Antibody Fv design against a Mycobacteroides abscessus DUF4333 protein

The target was a DUF4333 domain-containing protein from Mycobacteroides abscessus, possibly just one domain of it. The site covered the end of a helix, the loop after it, nearby strands and a loop near the C-terminus.

Target sequence: MRTLPKEQAEMLAKQRIEDATGTKFDSLVCNGPLDAIVGATQRCVLIANGEKAGVTLTTTKIEGDKINFDAEVDDHRLPG

Starting Fv: VH: EVQLQQSGPELVKPGASVKMSCKASGYTFKNDVMHWVKQKPGQGLEWIGYIYIDDGSTKYNEKFKGKATLTSDKSSSTAYMELSSLTSEDSAVYYCARYMDESYWGQGTLVTVSA VL: DIVMTQSPATLSVTPGDRVSLSCRASQSLNFWFHWYRQKSHESPRLLIKYGSEQPSGIPSRFSGSGSGSDFTLSINSVEPEDVGVYYCQNARTSRQTFGSGTKLEIK

Structure prediction before any mutation:
Amino acid sequence: MRTLPKEQAEMLAKQRIEDATGTKFDSLVCNGPLDAIVGATQRCVLIANGEKAGVTLTTTKIEGDKINFDAEVDDHRLPG
Amino acid sequence: EVQLQQSGPELVKPGASVKMSCKASGYTFKNDVMHWVKQKPGQGLEWIGYIYIDDGSTKYNEKFKGKATLTSDKSSSTAYMELSSLTSEDSAVYYCARYMDESYWGQGTLVTVSA
Amino acid sequence: DIVMTQSPATLSVTPGDRVSLSCRASQSLNFWFHWYRQKSHESPRLLIKYGSEQPSGIPSRFSGSGSGSDFTLSINSVEPEDVGVYYCQNARTSRQTFGSGTKLEIK
Repeated sequence: MRTLPKEQAEMLAKQRIEDATGTKFDSLVCNGPLDAIVGATQRCVLIANGEKAGVTLTTTKIEGDKINFDAEVDDHRLPG
Repeated sequence: EVQLQQSGPELVKPGASVKMSCKASGYTFKNDVMHWVKQKPGQGLEWIGYIYIDDGSTKYNEKFKGKATLTSDKSSSTAYMELSSLTSEDSAVYYCARYMDESYWGQGTLVTVSA
Repeated sequence: DIVMTQSPATLSVTPGDRVSLSCRASQSLNFWFHWYRQKSHESPRLLIKYGSEQPSGIPSRFSGSGSGSDFTLSINSVEPEDVGVYYCQNARTSRQTFGSGTKLEIK
């Protein structure tokens, strides 16, 4: 099964969210890779200044070697 | 110098479609997100969606799914928005915007839907 | 989605007044929050980023404070050129939301 590796998913998602919000973040840490299957998801945590927010990555399209995805930040902060 | 130059005003009839453009210069177009924002006369700003230029992926405000279609052309550094099935509710100024750094906005494209 | 609530809707002032504009978010934004000003017939312009930082070229009379869910934009001595509508913006999520705006008028 082809995946977007964990570290690549983290880097690309963080960059995507920073570009979309105009905000710099400290880190984004995912639970694992993102599967190259349309509709597959991965959960990640976005961290800045001690605050955490949940992020869901969703594979939206496969174009040859390219895995397209959406990154959605939760509306509410994560506990802890 | 970052600039977003939008296409000129449009006068269109109900039921038609319109496609407007936003030409970017002064930064690396393909590595950024382009937002689109609606403003009806005398009203506030309403986010339509964005397009991630690198892979063409989009995110839409649910209100605008089926109404707006965002595309881009990397070779001309131009982002596009098409509005379909126009009604009087679509009469507005439409902005393209890039939020990174100092937040840059185009000058706006006025769309007037008139019978 | 995160709802941004601005108050007051309109603020009528005399040049030289110190004024404050309020914005409240339905969820905590921490400092992932911006202010814009839109003058008549112009596009919005960034005034304050991250709740309190001034971009280059913004007059020092503009300041921002607050974090979390309650934010204030202050103008310590209003000038006639400050007439316009001020918007707050959620900058925490990729689904962007704006407040409804506060219109600043000169008496």

All structures and effects on binding came from a prediction model and are best read as plausible estimates, since nothing was measured. Numbering is sequential along each chain, not by an antibody scheme. Binder residues are marked VH or VL, and unmarked residues belong to the target. Each trial was compared with the parent, the best design up to that point.

Trial 1. VH Ser57→Phe / VL Arg92→Asn ranked far better than the starting design. In CDR-H2, VH Ser57 had hydrogen-bonded to Arg16, whereas the phenylalanine lay against Phe69 and Asp70. In CDR-L3, VL Arg92 had bonded to the backbone of Asp74 and Asp75 and rested on His76, while the asparagine only grazed Thr21 and Asp75. Nearby, VL Asn30 gained a bond to the Asp74 backbone. The ring may have covered more of the strand, and removing the arginine may have let CDR-L1 approach the loop, but neither edit was tested alone. Both were carried forward.

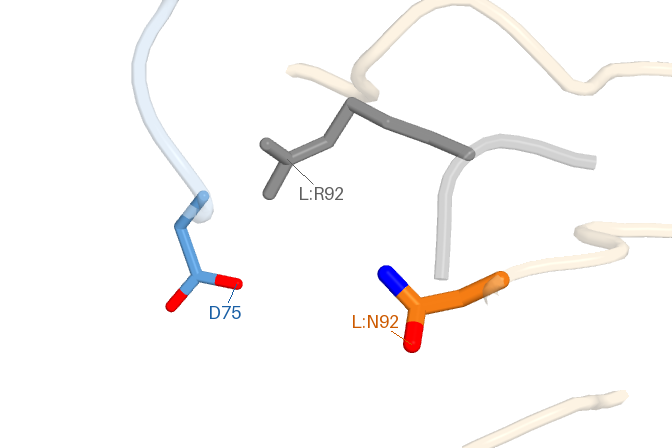
VL Arg92→Asn near Asp75, with the old binder laid onto the new pose, the old side chain in gray, the new one in orange and the target in blue. In every panel, a dashed line is a polar contact in that particular model; the text follows the consensus of the predictions, so the two can differ.

Trial 2. With VH Val33→Ser / VL Thr93→Ala, predicted affinity rose. VH Val33 in CDR-H1 had sat against Asp19 and Ala20 of the helix. Serine kept those contacts and hydrogen-bonded to Asp19 through both its backbone and its hydroxyl, a natural partner for a carboxylate. VL Thr93 in CDR-L3 had pressed on Ile17 and Val73, while alanine only brushed Ala20, Thr21 and Val73. The smaller residues may have fitted the helix more easily, despite the loss of a salt bridge from VH Asp54 to Lys66. This design became the parent.

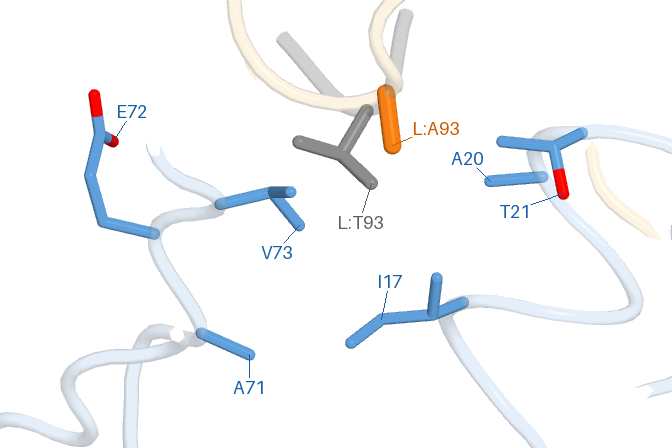
VL Thr93→Ala among Ile17, Ala20, Thr21 and Val73.

Trial 3. VL Tyr50→Phe / VL Asn92→Lys ranked far worse, and the parent was kept. VL Tyr50 in CDR-L2 had lain against Thr23 and hydrogen-bonded to it. VL Asn92, in the current parent, contacted Val73 and bonded to the Asp74 backbone. The variant could not be placed reliably, so its contacts were unknown. Phenylalanine lacks the hydroxyl and lysine replaces a compact amide with a long charged chain, so either could have been responsible.

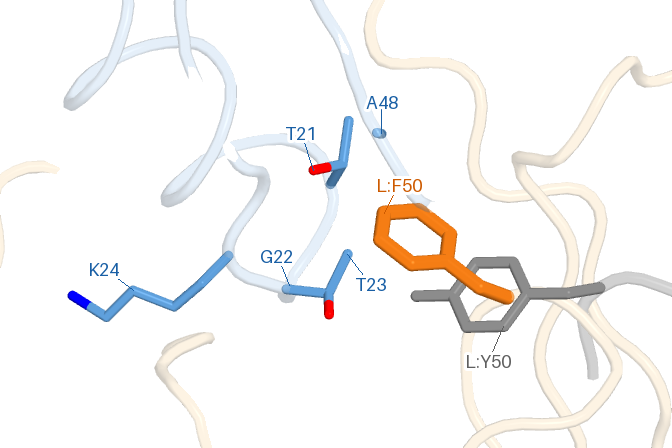
VL Tyr50→Phe beside Gly22, Thr23 and Lys24.

Trial 4. VH Asp55→Ile / VL Asn30→Gln was predicted to weaken binding greatly and was dropped. VH Asp55 in CDR-H2 had formed a salt bridge with Arg16, which isoleucine cannot do. VL Asn30 in CDR-L1 had bonded to the backbone of Asp74 and Asp75 and lain against His76 and Arg77. No dependable model of the new complex emerged. Glutamine's extra carbon may have put the amide out of register with the loop, though the loss of the VH charge could also explain the result.

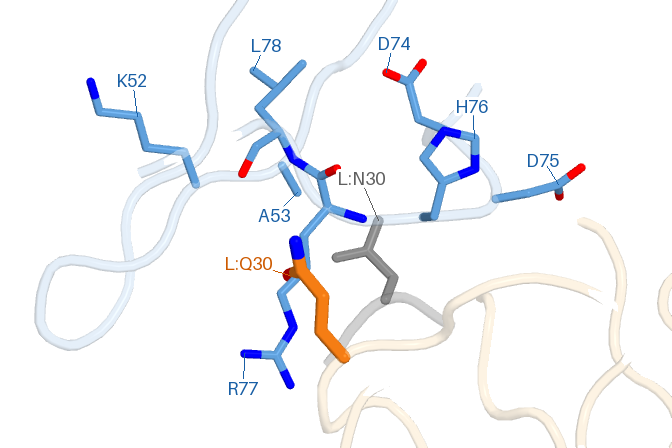
VL Asn30→Gln near Asp74, Asp75, His76 and Arg77, with the variant laid onto the earlier design's pose.

Trial 5. Predicted affinity fell sharply with VH Asn31→Thr / VH Ser33→Tyr, both in CDR-H1. VH Asn31 had only skimmed Gln15 and Asp19, and threonine made no consistent contact. VH Tyr33 reached Arg16 and Ala20 but gave up serine's bonds to Asp19. Three neighbours also lost their hold on the helix: VH Tyr50 on Ala20, VH Tyr52 on Asp19 and VH Phe57 on Arg16. This suggested that the new ring had crowded them away. Neither edit was kept.

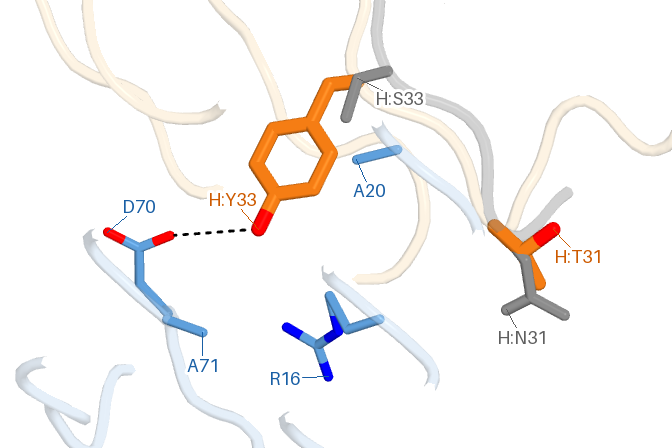
VH Ser33→Tyr and VH Asn31→Thr, shown with Arg16, Ala20, Asp70 and Ala71 and with the old binder laid onto the new pose.

Trial 6. VL Phe31→Arg / VL Asn92→Asp ranked far below the parent and was discarded. VL Phe31 in CDR-L1 had filled a broad patch formed by Phe25, Ala48, Glu51, Lys52, Ala53 and Arg77, and VL Asn92 had bonded to the Asp74 backbone. The variant's position on the target was too uncertain to read contacts from. Arginine would probably suit that partly hydrophobic patch poorly. An aspartate side chain cannot donate a hydrogen bond as the amide does, and would put negative charge beside Asp74 and Asp75.

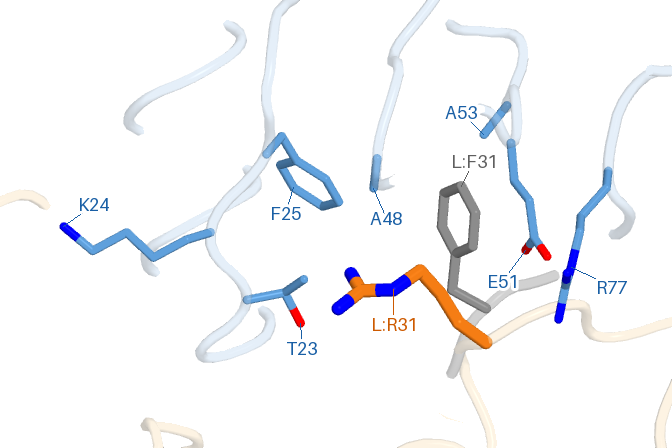
VL Phe31→Arg near Phe25, Ala48, Glu51, Ala53 and Arg77, with the variant laid onto the earlier design's pose.

Trial 7. VH Phe57→Ser / VL Leu29→Phe was predicted to weaken binding substantially, leaving the parent in place. VH Phe57 had rested on Arg16 and Asp70, while VL Leu29 in CDR-L1 had lightly touched Asp75, His76 and Arg77. Neither replacement held a stable contact, the Fv shifted on the target, and VH Ser33 lost its bonds to Asp19. The result agreed with a useful role for the ring at VH 57, but the bulkier VL residue might also have distorted its loop.

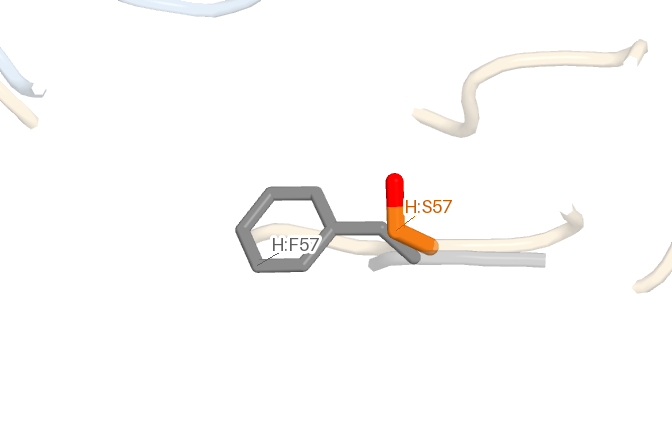
VH Phe57→Ser, with the old binder laid onto the new pose and no target residue close enough to be drawn.

Trial 8. For VH Tyr50→Ile / VL Asn30→Thr, predicted affinity fell. Isoleucine in CDR-H2 contacted Ala20 just as the tyrosine had. VL Thr30 lay against Ala53, His76 and Arg77 but made none of asparagine's bonds to the backbone of Asp74 and Asp75. Those bonds were a plausible cause, although VH contacts with Arg16 and Asp19 were lost too. The parent stayed.

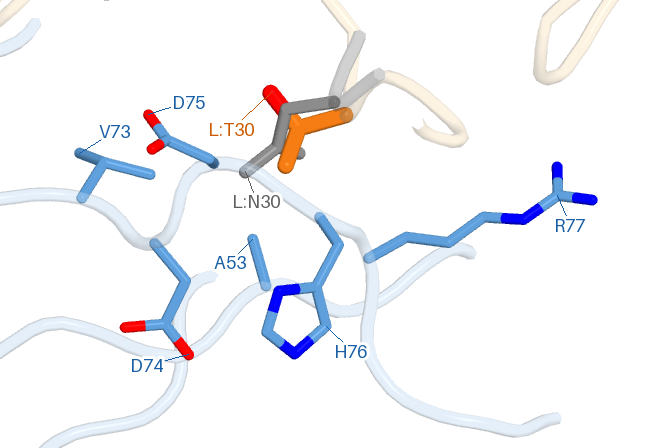
VL Asn30→Thr beside Ala53 and the loop from Asp74 to Arg77.

Trial 9. VH Tyr99→Asn / VL Tyr50→Ser ranked much worse and was not carried forward. VH Tyr99 in CDR-H3 had leaned on Thr21, whereas asparagine bonded to the backbone of Ala20 and Gly22. VL Ser50 hardly reached Thr23, losing tyrosine's close contact and hydrogen bond, and VH Ser33 no longer bonded to Asp19. The new polar contacts apparently did not make up for these losses around the helix end.

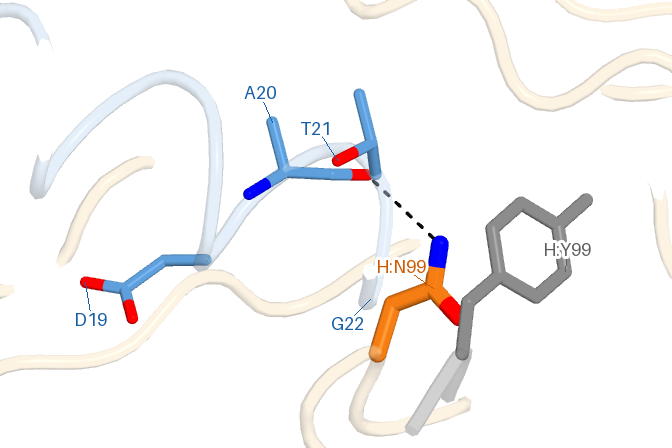
VH Tyr99→Asn beside Asp19, Ala20, Thr21 and Gly22.

Trial 10. A large drop in predicted affinity followed VH Tyr99→Arg / VL Ala91→Leu. The arginine contacted Gly22 instead of Thr21 and found no salt bridge. In CDR-L3, VL Leu91 pressed on Thr21, which alanine had only grazed. VH Ser33 lost its bonds and close contact with Asp19, so the added bulk or the unpaired charge may have unseated the helix. The parent was retained.

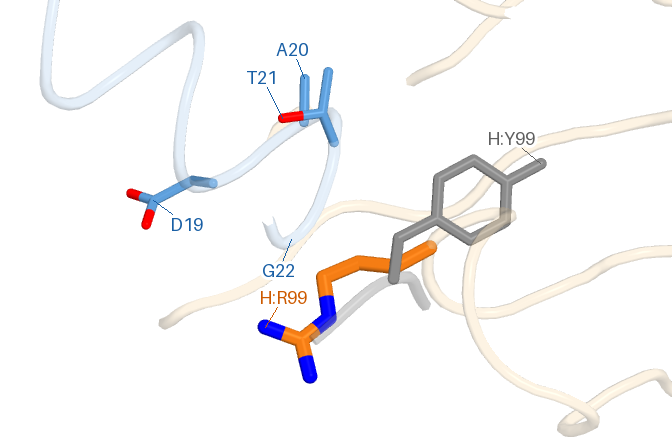
VH Tyr99→Arg near Asp19, Ala20, Thr21 and Gly22.

Trial 11. VH Tyr99→Phe / VL Asn30→Arg ranked far worse, and both edits were dropped. Lacking the hydroxyl, VH Phe99 left Thr21 and made only glancing contact with Ala20 and Gly22. VL Arg30 bonded to the backbone of Asp75 and His76, but lost the Asp74 bond and formed no salt bridge with either aspartate. VH Ser33 again lost its bonds to Asp19. A positive charge seemed a poor substitute for a short amide here, though the VH edit may have contributed.

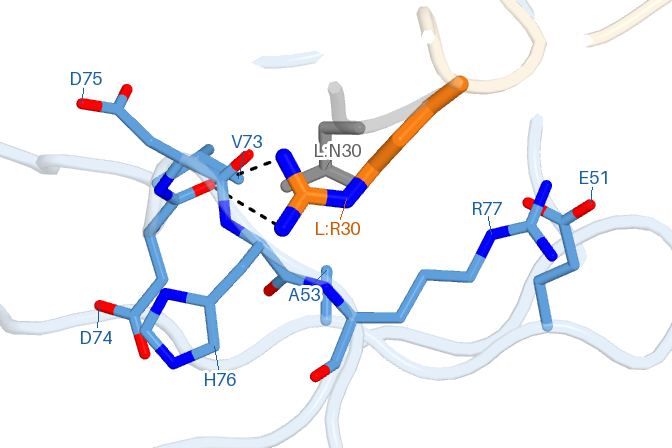
VL Asn30→Arg beside Asp74, Asp75, His76 and Arg77.

Trial 12. VH Tyr52→Asn / VH Met100→Gln was predicted to strengthen binding. VH Tyr52 in CDR-H2 had lain against Arg16 and Asp19, which asparagine only brushed. In CDR-H3, VH Met100 had grazed Gly22, and glutamine lightly touched Glu18, Asp19 and Gly22. Amides may suit this charged, exposed surface, but the contacts did not explain the gain. VH Ser33 even lost its bonds to Asp19, so their loss alone was unlikely to account for the earlier declines. This design became the parent.

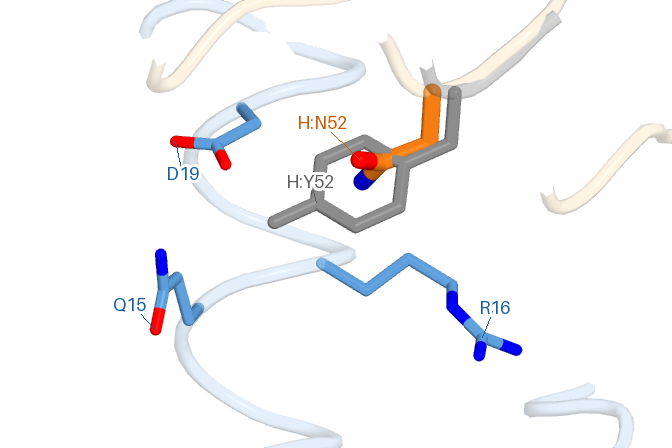
VH Tyr52→Asn near Gln15, Arg16 and Asp19.

Trial 13. VH Ser33→Phe / VH Asn52→Tyr ranked far below the new parent and was set aside. Both old residues had made only faint contact with the helix. VH Phe33 now pressed on Arg16, Asp19 and Ala20, and VH Tyr52 on Arg16. As in trial 5, VH Tyr50 came off Ala20 and VH Phe57 off Arg16, and VL Asn30 also lost its bond to Asp75. Tyrosine at VH 52 had been tolerated in earlier parents, which pointed to crowding by the ring at VH 33.

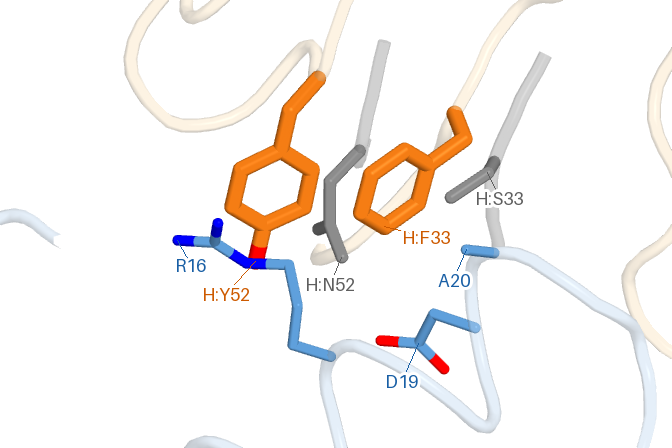
VH Ser33→Phe and VH Asn52→Tyr near Arg16, Asp19 and Ala20.

Trial 14. Predicted affinity declined with VL Asn30→Ser / VL Trp32→Phe, both in CDR-L1. Serine kept the backbone-to-backbone bond with Asp75 but lost the Asp74 bond and the His76 contact. VL Trp32 had spanned Ile17, Thr21, Phe25 and Val73 while hydrogen-bonding to Thr23. The smaller phenylalanine, with no ring nitrogen, contacted Thr21, Thr23 and Phe25 but neither made that bond nor reached Ile17 and Val73. New bonds from VL Asn92 and VL Ser94 to the strand from Ala71 to Val73 apparently did not compensate, and the parent stood.

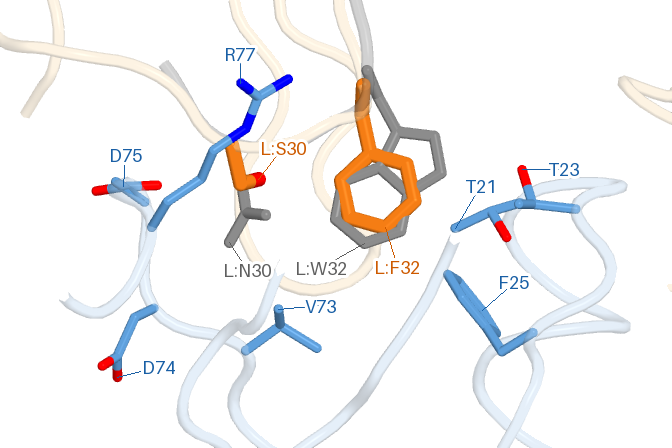
VL Trp32→Phe and VL Asn30→Ser among Thr21, Thr23, Phe25, Val73, Asp74 and Asp75.

Trial 15. VH Ser33→Asp / VH Asp54→Gln was predicted to weaken binding markedly and was not kept. VH Ser33 had lightly touched Asp19 and Ala20, and VH Asp54 in CDR-H2 had sat near the like charge of Asp19. Neither new residue stayed in contact, the Fv moved, and VH Phe57 came away from Asp70. Glutamine removed one negative charge near Asp19, but VH Asp33 introduced another directly opposite it, which may have repelled the helix.

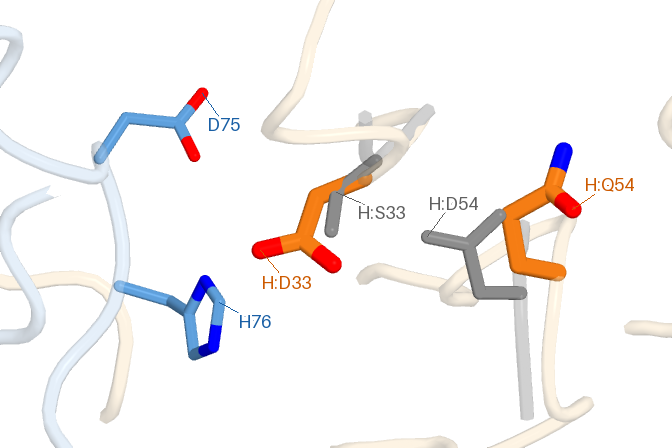
VH Ser33→Asp and VH Asp54→Gln, shown with Asp75 and His76 and with the old binder laid onto the new pose.

The best design was the one from trial 12, which ranked far better than the start and had a confidently predicted interface. It carried VH Val33→Ser / VH Tyr52→Asn / VH Ser57→Phe / VH Met100→Gln / VL Arg92→Asn / VL Thr93→Ala.

Final Fv: VH: EVQLQQSGPELVKPGASVKMSCKASGYTFKNDSMHWVKQKPGQGLEWIGYINIDDGFTKYNEKFKGKATLTSDKSSSTAYMELSSLTSEDSAVYYCARYQDESYWGQGTLVTVSA VL: DIVMTQSPATLSVTPGDRVSLSCRASQSLNFWFHWYRQKSHESPRLLIKYGSEQPSGIPSRFSGSGSGSDFTLSINSVEPEDVGVYYCQNANASRQTFGSGTKLEIK

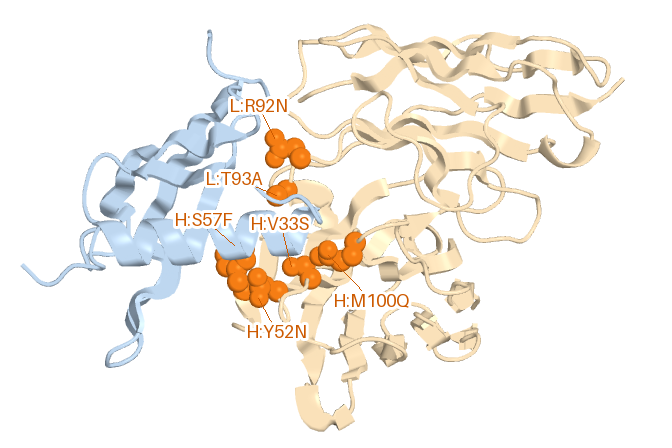
The whole final complex, with the target in pale blue, the binder in pale orange and the side chains that differ from the start as orange spheres.

Because edits always came in pairs, the preferences at single positions remained inferences. On VL, the predictions favored aromatic side chains over the target's less polar surface: VL Phe31 on Phe25, Ala48 and Ala53, VL Trp32 between Ile17, Phe25 and Val73, and VL Tyr50 on Thr23. They favored short amides at VL 30 and VL 92, bonding to the backbone around Asp74. VL Ser94 at Val73 and VL Arg95, paired with Glu72 and Asp75, also held this side but were never varied.

On VH, the predictions favored an acid at VH 55 for Arg16, a ring at VH 57 over Arg16 and Asp70, and a small neutral residue at VH 33. The unedited VH His35 bonded to the Ala20 backbone, and VH Lys59 paired with Asp70 and Glu72. Amides were accepted at VH 52 and VH 100, and tyrosine was best retained at VH 99, although it had no firm contact in the final model. The changes to avoid, according to the predictions, were rings or negative charge at VH 33, charged residues at VL 30 or VL 92, and replacing the VL aromatics at the interface.